# Swapping side chains in an antibody against an anti-sigma factor antagonist

The target was an anti-sigma factor antagonist from Desulfovibrionaceae.

Target sequence: MILSHERVGDFVILRVGESRVDATNSSELQEHVSSLVSKGGRSFVLDLSAVLFMDSCGLAGLIPITNCMPKDGRLLIAGLHPKVEQIFKLTKLNTIFNIYPSVGEALKS

Starting antibody Fv, with heavy (HC) and light (LC) chains each numbered sequentially: VH: QITLKESGPTLVKPTQTLTLTCTFSGFSISKVYIFVSWIRQPPGKALEWLASIDANDEKAYNPSLKSRLTVTKDTSKNQVVLTMTNMDPVDTATYYCARIYLLTADYWGQGTLVTVSS VL: DIQMTQSPSSLSTSVGDRVTITCRASQDIDLLLAWYQQKPGKAPKLLIYDATKLHSGVASRFSGSGSGTDFTFTISSLQPEDVATYFCQQTLSEPRTFGQGTKLEIK

Modelled complex:
């Protein structure tokens, strides 16, 4: 999975450089977040703005990420395309993740 | 070792209210992306989705049956209860409860046949 | 309500044959379709989710394809234990409707 990260204030912005997130690549997100937490990351913005498609397995890969967050840390989701946002709503994962229209909006929270 | 089991009466008279209990183990409905649905199947016919309930007590009902259905839960007992009023012989079916995970029913109870007749 | 139309309603074929079952949605449901197997007297069992993805523990001879309104379920080489009724279900909107089913038998 193509991933990049950048520190902005108290947040680490994790950008997904893939257009598709599914069973073949979704476990890597947890691995990267866990690594960044071990290096002092506490709050994260997951930038999904390049992602055009996500299936149920891709979504399932996001659930374990909440378990590797520091106790006082936050995980924010940004930049969902309408089709991806639809699957979040249908699965009700939109109710357990903090979702923002953009990284900029997420950083103002 | 996820299991679900339906329990309740197997014979009901027309106009009576049916109450079925789904008792489950190996999971909880404390997370909104894991929930329980009720589905029925008349003998030799298609499956029909009836109702669902999630961790936040948000409920959904089949619109054609909404006025007759109530779904509730008891999280401490790992139970979900379906109530269906004004039963009719056409409601004779096997009633299932199922776990819904990310849109699909990945575990089902064995079902209970409910016969509605005088 | 989104209607799901399966065909054929029944199918009889030989062990080792390729089996194809189709499901059509009354409107575009993208990939939001599941396939279930139901053996006589048993509860349905999930085989395929998101139109093409095998559920855990499901044999690789089962597959799904399609998107939008037209979907296909395939058994590449029929086995005796595959005698069952097969259902599609749309998972886009409530009520999450099922197809009428296809009864599969061995000659």
């Amino acid at each position: 999975m193509i991933l990049s990260h950048e520190r902005v204030g108290d947040f680490v912005i994790l950008r997904v450089g893939e257009s598709r997130v599914d069973a073949t690549n979704s476990s890597e997100l947890q691995e990267h977040v866990s690594s960044l937490v071990s290096k002092g990351g506490r709050s994260f913005v997951l930038d999904l703005s390049a992602v055009l498609f996500m299936d149920s397995c891709g979504l399932a890969g996001l659930i374990p990420i909440t378990n590797c967050m520091p106790k006082d840390g936050r995980l924010l989701i940004a930049g969902l395309h309408p089709k991806v946002e639809q699957i979040f709503k249908l699965t009700k994962l939109n109710t357990i993740f903090n979702i923002y229209p953009s990284v900029g909006e997420a950083l103002k929270s | 070792q996820i299991t679900l089991k339906e329990s309740g009466p197997t014979l009901v008279k027309p106009t009576q209210t049916l109450t079925l209990t789904c008792t489950f183990s190996g999971f909880s409905i404390s997370k909104v992306y894991i929930f329980v649905s009720w589905i029925r199947q008349p003998p030799g016919k298609a499956l029909e989705w009836l109702a669902s309930i999630d961790a936040n007590d948000e409920k959904a009902y089949n619109p054609s049956l909404k006025s007759r259905l109530t779904v509730t839960k008891d999280t401490s007992k790992n139970q979900v209860v379906l109530t269906m009023t004004n039963m009719d012989p056409v409601d004779t079916a096997t009633y299932y409860c199922a776990r819904i995970y990310l849109l699909t029913a990945d575990y089902w109870g064995q079902g209970t046949l409910v016969t509605v007749s005088s | 309500d989104i209607q799901m139309t399966q065909s054929p309603s029944s199918l009889s074929t030989s062990v080792g044959d390729r089996v194809t079952i189709t499901c059509r949605a009354s409107q575009d449901i993208d990939l939001l379709l599941a396939w279930y197997q139901q053996k006589p007297g048993k509860a349905p069992k999930l085989l395929i989710y998101d139109a093409t993805k095998l559920h855990s523990g499901v044999a690789s001879r089962f597959s799904g394809s399609g998107s939008g309104t037209d979907f296909t379920f395939t058994i590449s080489s029929l086995q005796p234990e595959d005698v069952a009724t097969y259902f599609c279900q749309q998972t886009l909107s409530e009520p999450r409707t099922f197809g009428q089913g296809t009864k599969l038998e061995i000659k």

Every structure and binding effect described here was predicted by computation rather than measured.

## 1. HC E58D and LC K53L

The first candidate combined HC E58D with LC K53L and was computed to be strongly favorable. In CDR-L2, LC K53 had formed a salt bridge with target D55, and leucine packed against that aspartate instead. In CDR-H2, HC E58 had made no stable contact, while the shorter aspartate grazed target K92.

Elsewhere, HC V32 gained packing with target T95 and HC Y33 with target K92, while HC L102 lost target A60 and T91. Neither swap could be credited alone, and both were carried forward in the best design so far.

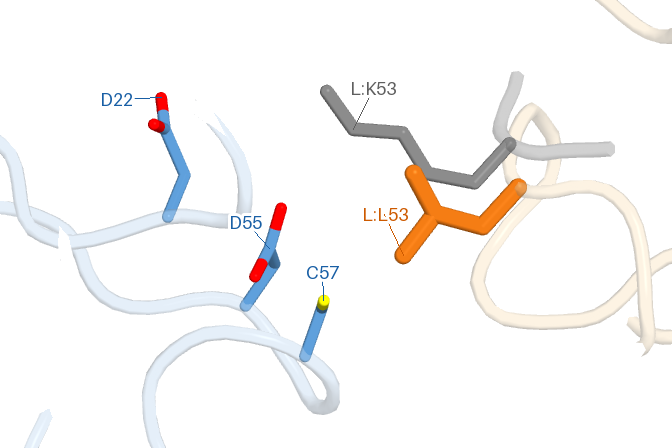
LC K53L beside target D22, D55 and C57, with the old side chain gray, the new one orange and target residues blue. Only one of the repeated predictions is pictured each time, with dashes for its possible hydrogen bonds; a bond that most other predictions lack is treated as absent in the text.

## 2. HC L102H/L103V

HC L102H/L103V, in CDR-H3, was computed to be strongly unfavorable. HC L102 had rested against target S56, and HC L103 against target L90 and T91. The candidate could not be placed reliably on the target. A polar ring and a shorter branch may have fitted these helical surfaces less well than the leucines.

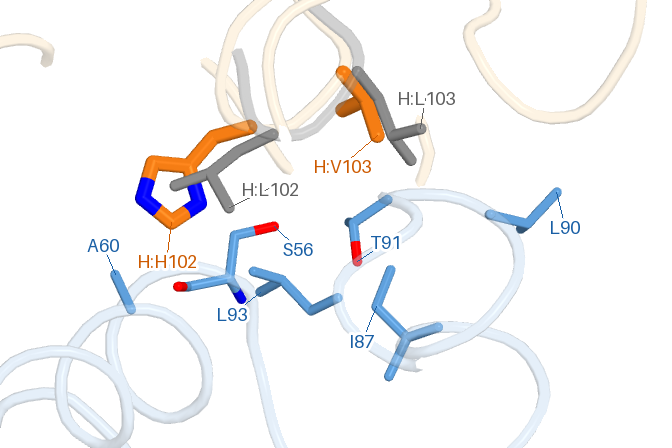
HC L102H/L103V overlaid on the earlier pose, near target S56, A60, L90 and T91.

## 3. HC Y33R/F35L

For HC Y33R/F35L in CDR-H1, the computed effect was highly unfavorable. HC Y33 had packed against target I63, K92, L93 and I96, while HC F35 only brushed target K92. No dependable pose emerged. Arginine was plausibly a poor match for a hydrophobic patch bordered by lysine, although the accompanying swap could have contributed.

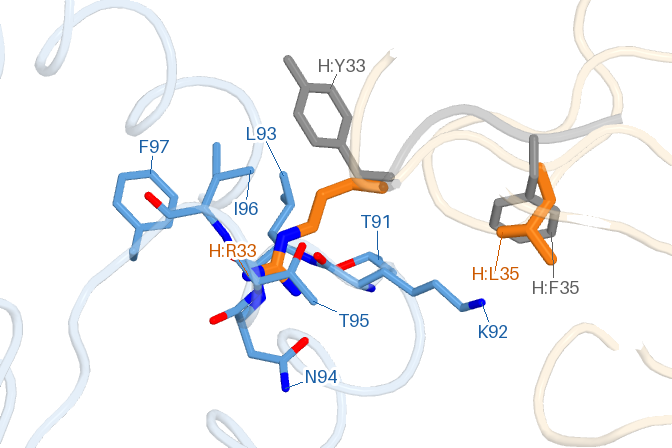
HC Y33R/F35L laid onto the earlier pose, beside target K92, L93 and I96.

## 4. LC D50N/R96A

The candidate carrying LC D50N/R96A was computed to be far less favorable than the best design so far. LC D50, in CDR-L2, had hydrogen-bonded to target S56, including its backbone, and LC R96, in CDR-L3, had just reached target L90. Both swaps removed a charge, but the new pose was too uncertain to show which mattered.

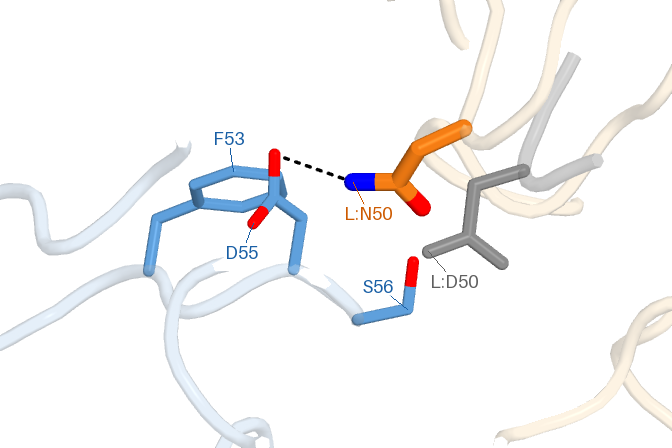
LC D50N with target F53, D55 and S56.

## 5. LC D50N/L53N

LC D50N/L53N had a strongly unfavorable computed effect. LC N50 still hydrogen-bonded to target S56 but lost the backbone bond, which a charged aspartate may accept more readily. LC N53 replaced packing against target D55 with a hydrogen bond. HC L102 regained target A60, but HC Y33 lost target K92 and the framework residue LC Y49 lost target S56.

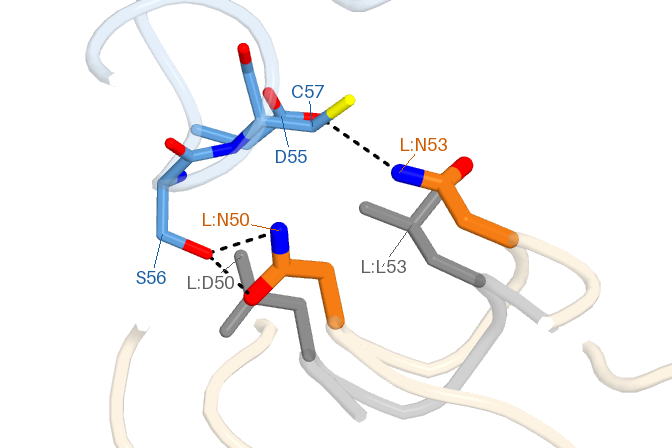
LC D50N/L53N beside target D55, S56 and C57.

## 6. HC D54Y and LC D50Y

Together, HC D54Y and LC D50Y were computed to be very unfavorable. HC D54, in CDR-H2, gave up its salt bridge to target K92 for tyrosine packing against target K92 and T95. LC Y50 lay against target C57 and A60 instead of hydrogen-bonding to target S56. The antibody adopted a different pose, suggesting that the bulky rings could not stand in for the short, charged side chains.

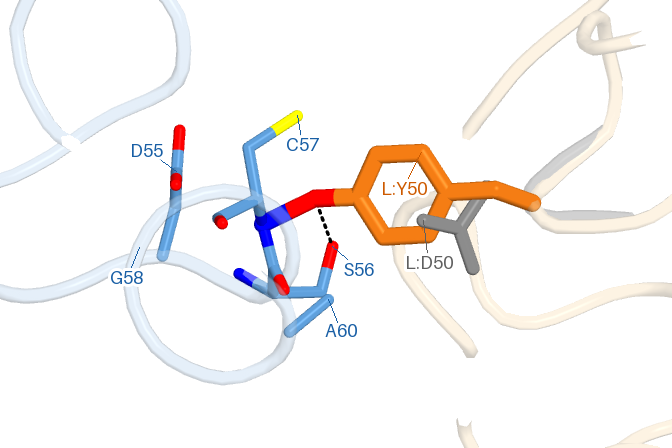
LC D50Y near target S56, C57 and A60, with the old binder laid onto the new pose.

## 7. HC V32Y and LC L53V

Pairing HC V32Y with LC L53V was computed to be unfavorable. In CDR-H1, the larger HC Y32 packed against target T95 just as valine had, without finding a new partner. LC V53 lost leucine's packing against target D55 and only skimmed target C57. HC Y33 also lost target K92, so thinner packing may explain the decline.

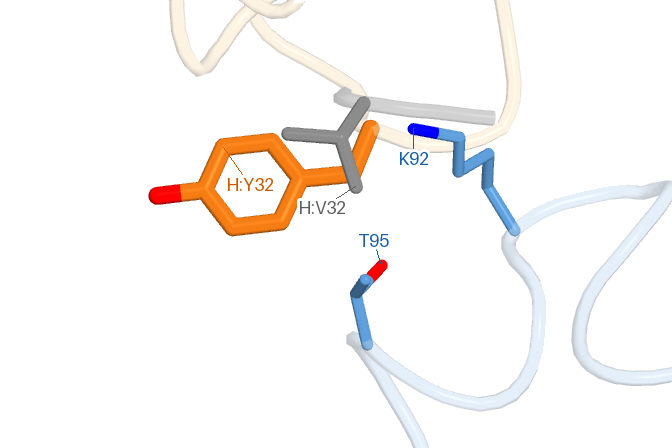
HC V32Y next to target K92 and T95.

## 8. LC D30Y/L53K

The computed outcome of LC D30Y/L53K was sharply unfavorable. The swaps removed the CDR-L1 aspartate that had formed a salt bridge with target K83 and the leucine that had lain against target D55. Without a trustworthy pose, it was unclear whether the restored lysine recovered its original salt bridge.

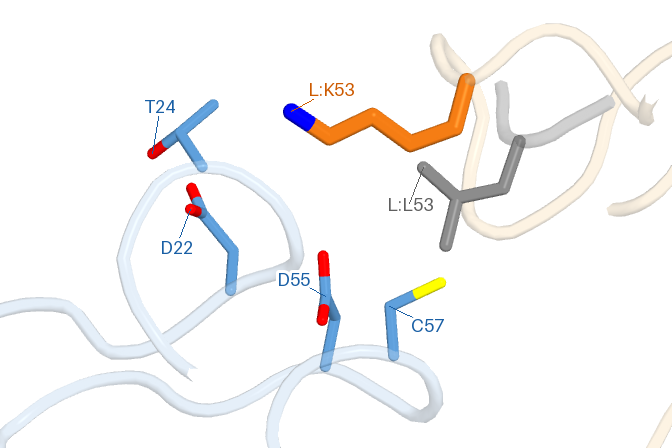
LC L53K among target D22, T24, D55 and C57.

## 9. HC L102S and LC L53V

HC L102S with LC L53V was computed to be highly unfavorable. The HC leucine had packed against target S56 and the LC leucine against target D55. Shrinking both may have left this stretch poorly covered, though no reliable placement emerged to confirm it.

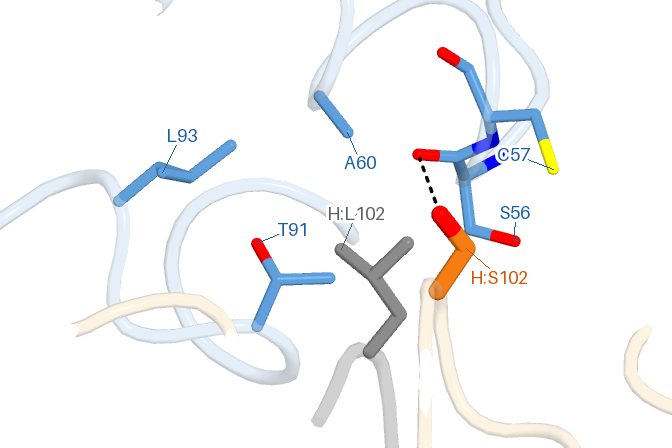
HC L102S near target S56, A60, T91 and L93.

## 10. HC Y33K and LC L53K

Introducing lysines through HC Y33K and LC L53K was computed to be strongly unfavorable. The ring against target I63, K92, L93 and I96 was gone, as was the leucine against target D55, and the pose was unresolved. As in candidate 3, a flexible, charged chain probably suited that largely hydrophobic patch less well than tyrosine.

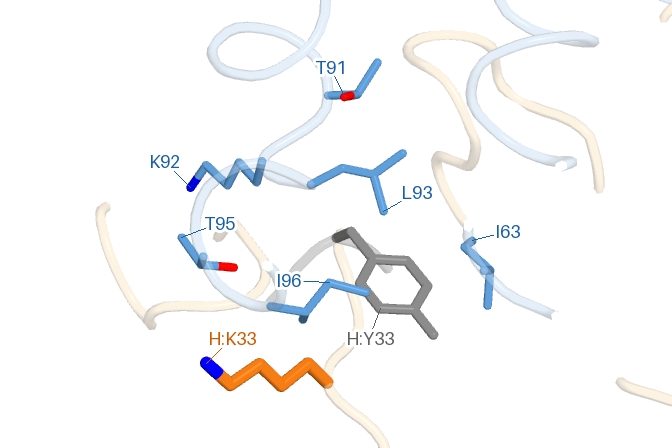
HC Y33K superimposed on the earlier pose, with target I63, K92, L93 and I96.

## 11. HC D58E and LC L53S

With HC D58E and LC L53S, the computed result was very unfavorable. The restored HC E58 formed a salt bridge with target K92, which aspartate had only grazed, while LC S53 kept little of leucine's contact with target D55. The pose shifted, separating HC V32 from target T95 and HC Y33 from target K92. The salt bridge apparently did not make up for the lost packing.

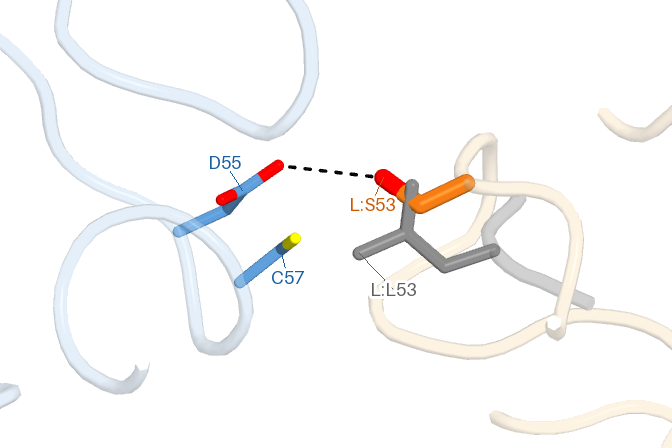
LC L53S beside target D55 and C57.

## 12. HC V32E/L102Q

HC V32E/L102Q was computed to be unfavorable by a wide margin. HC V32 had packed against target T95 and HC L102 against target S56, but their replacements could not be located with confidence. Glutamate and glutamine are costlier to pull out of water, which offers one possible explanation.

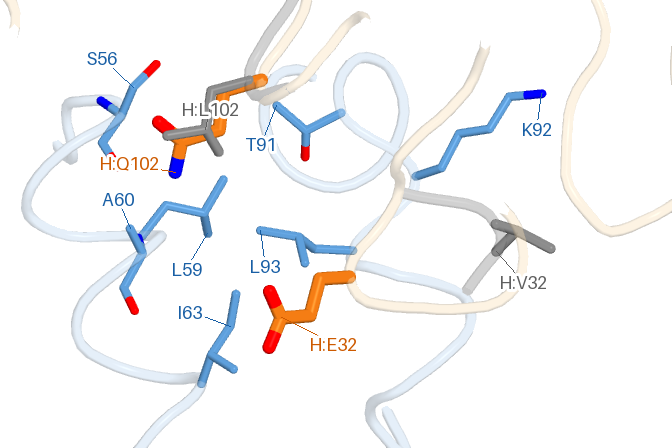
HC V32E/L102Q overlaid on the earlier pose, near target S56, A60, I63 and K92.

## 13. HC L102Y and LC L32R

Combining HC L102Y with LC L32R gave a strongly unfavorable computed result. HC Y102 extended leucine's packing from target S56 to target A60, T91 and L93, and added a backbone hydrogen bond with target S56. In CDR-L1, LC L32 had brushed target I87 and L90, whereas arginine brushed only the former.

HC V32 moved from target T95 to I96, HC Y33 lost target K92, and LC D30 lost its salt bridge to target K83. These losses, or a charge beside hydrophobic residues, may have outweighed the tyrosine's wider reach.

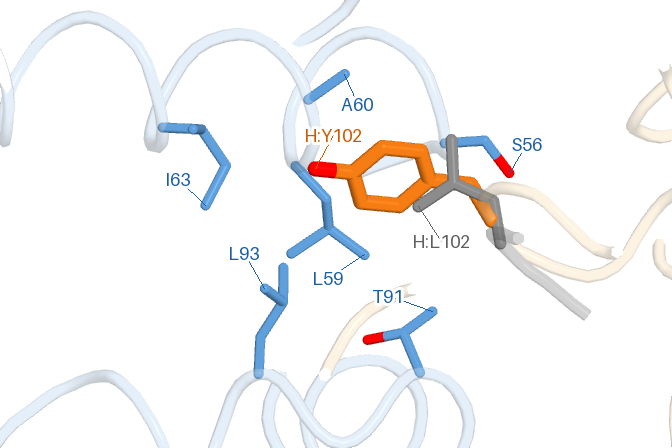
HC L102Y with target S56, A60, T91 and L93.

## 14. LC L31F/R96K

LC L31F/R96K was computed to be favorable. In CDR-L1, LC L31 had packed only against target F53, while phenylalanine also reached target D55 and I87. LC K96 lost arginine's faint touch on target L90, and the salt bridge between LC D30 and target K83 disappeared. The broader aromatic surface seemed the likelier source of the gain, though it was not tested alone. Both swaps joined the best design so far.

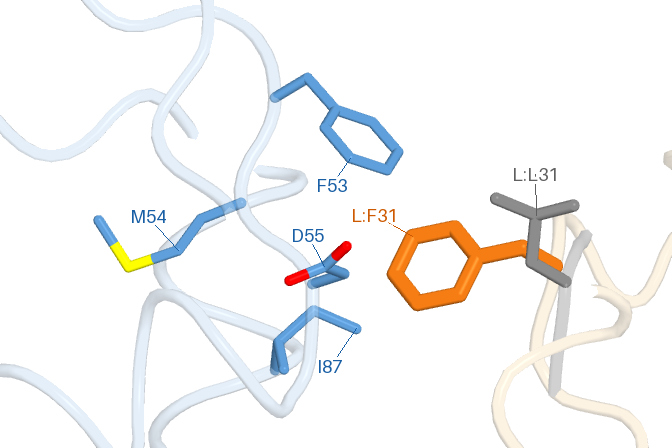
LC L31F beside target F53, M54, D55 and I87.

## 15. LC F31L/L53H

For LC F31L/L53H, the computed change was strongly unfavorable. Back at leucine, LC position 31 kept target F53 but lost target D55 and I87. LC H53 hydrogen-bonded to target D55 in place of packing, and HC Y33 lost target K92. LC D30 recovered its salt bridge with target K83, which evidently was not enough to compensate.

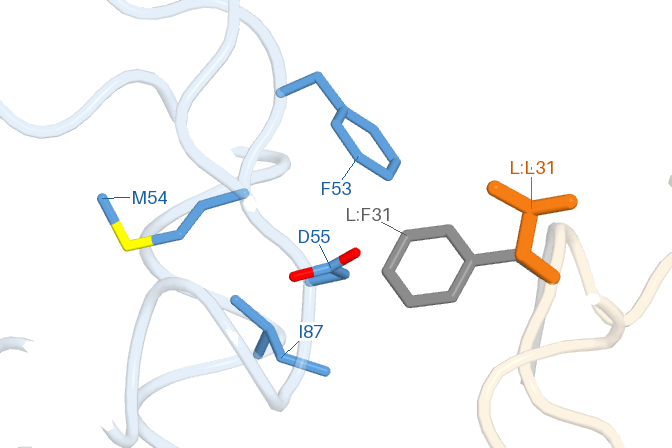
LC F31L next to target F53, M54, D55 and I87.

## 16. HC Y101V and LC F31K

The candidate with HC Y101V and LC F31K was computed to be far less favorable than the best design so far. HC Y101, in CDR-H3, had lightly touched target A60 and I63, and LC F31 had covered target F53, D55 and I87. No convincing pose formed. Lysine might complement the aspartate, but it probably offered little to the hydrophobic residues alongside.

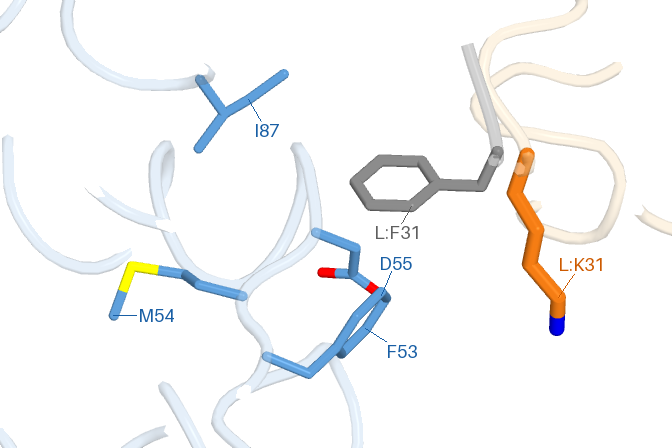
LC F31K near target F53, M54, D55 and I87.

## 17. HC I100V and LC L53G

HC I100V with LC L53G was computed to be roughly neutral, and neither swap was kept. HC position 100, in CDR-H3, made no lasting contact either way, and glycine gave up leucine's packing against target D55.

HC Y101 gained packing with target A60 and HC L102 with target L93. HC V32 moved from target T95 to K92, which HC Y33 and HC F35 both left. This rearrangement may have offset the missing leucine, suggesting that LC L53 was not indispensable.

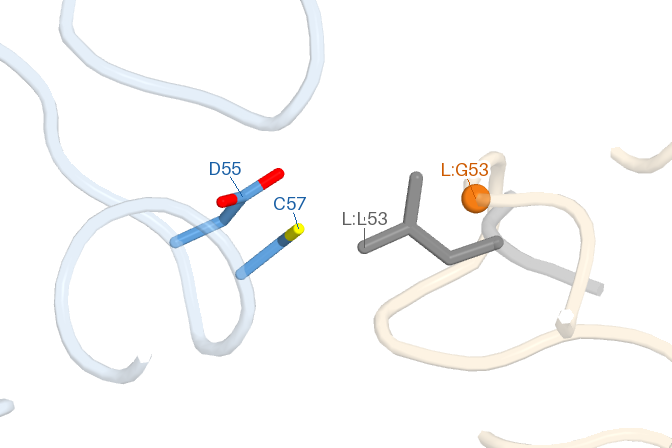
LC L53G with target D55 and C57.

## 18. LC T52Y/E94Y

The computed effect of LC T52Y/E94Y was favorable, and both swaps were kept. In CDR-L2, LC T52 had made no stable contact, but tyrosine hydrogen-bonded to target R20 and D55 and packed against the latter. Its long ring and terminal hydroxyl plausibly spanned a gap that threonine could not. LC position 94, in CDR-L3, had no steady partner before or after, although an indirect contribution remained possible.

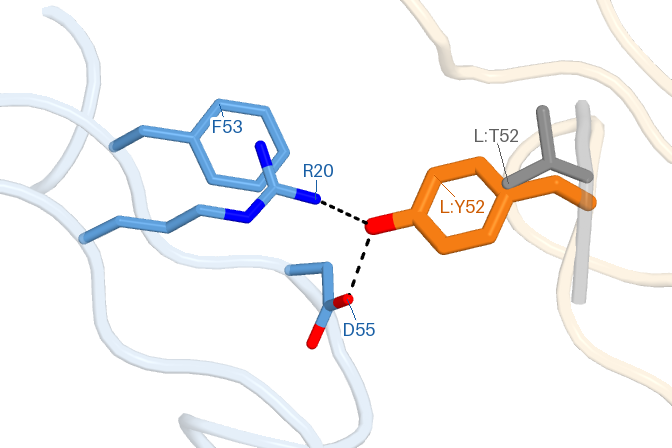
LC T52Y beside target R20, F53 and D55.

## The final design

Candidate 18 was the best overall, carrying HC E58D and LC L31F/T52Y/K53L/E94Y/R96K. It was computed to be far more favorable than the start, with a confidently predicted interface.

Final sequence: VH: QITLKESGPTLVKPTQTLTLTCTFSGFSISKVYIFVSWIRQPPGKALEWLASIDANDDKAYNPSLKSRLTVTKDTSKNQVVLTMTNMDPVDTATYYCARIYLLTADYWGQGTLVTVSS VL: DIQMTQSPSSLSTSVGDRVTITCRASQDIDFLLAWYQQKPGKAPKLLIYDAYLLHSGVASRFSGSGSGTDFTFTISSLQPEDVATYFCQQTLSYPKTFGQGTKLEIK

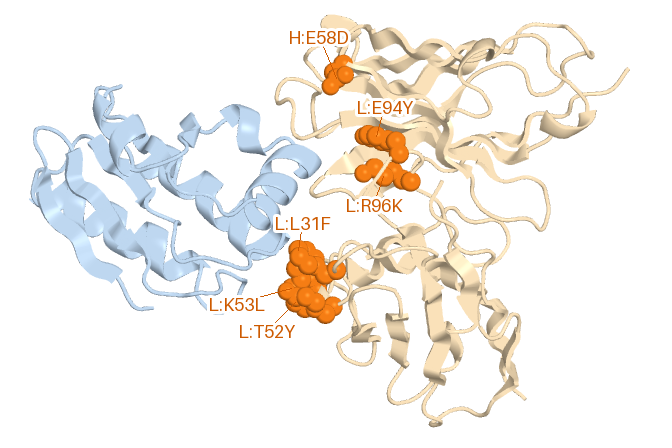
The whole final complex, with the target pale blue, the binder pale orange and side chains that differ from the start as orange spheres.

## What this target wants from a binder

On the target's helices, the predictions favored aromatic and aliphatic side chains: HC Y33 against target I63, K92, L93 and I96, HC L102 against target S56 and A60, and HC L103 against target L90 and T91. Around target K92 they favored acids and packing together, with salt bridges from HC D54 and HC D58 and nonpolar contact from HC V32 and HC F35.

Around the target's F53 to C57 stretch, they favored a ring at LC 31 that also reached target I87, an aspartate at LC 50 hydrogen-bonding to target S56 despite the nearby charge of target D55, and a tyrosine at LC 52 linking target R20 and D55. Leucine suited LC 53, although one candidate with glycine there held level.

Because swaps came in pairs, these preferences remain inferences. The predictions argued against putting charged or small polar side chains at the hydrophobic packing positions, replacing the aspartates at HC 54 and LC 50, or giving up established packing for the sake of an extra salt bridge or hydrogen bond.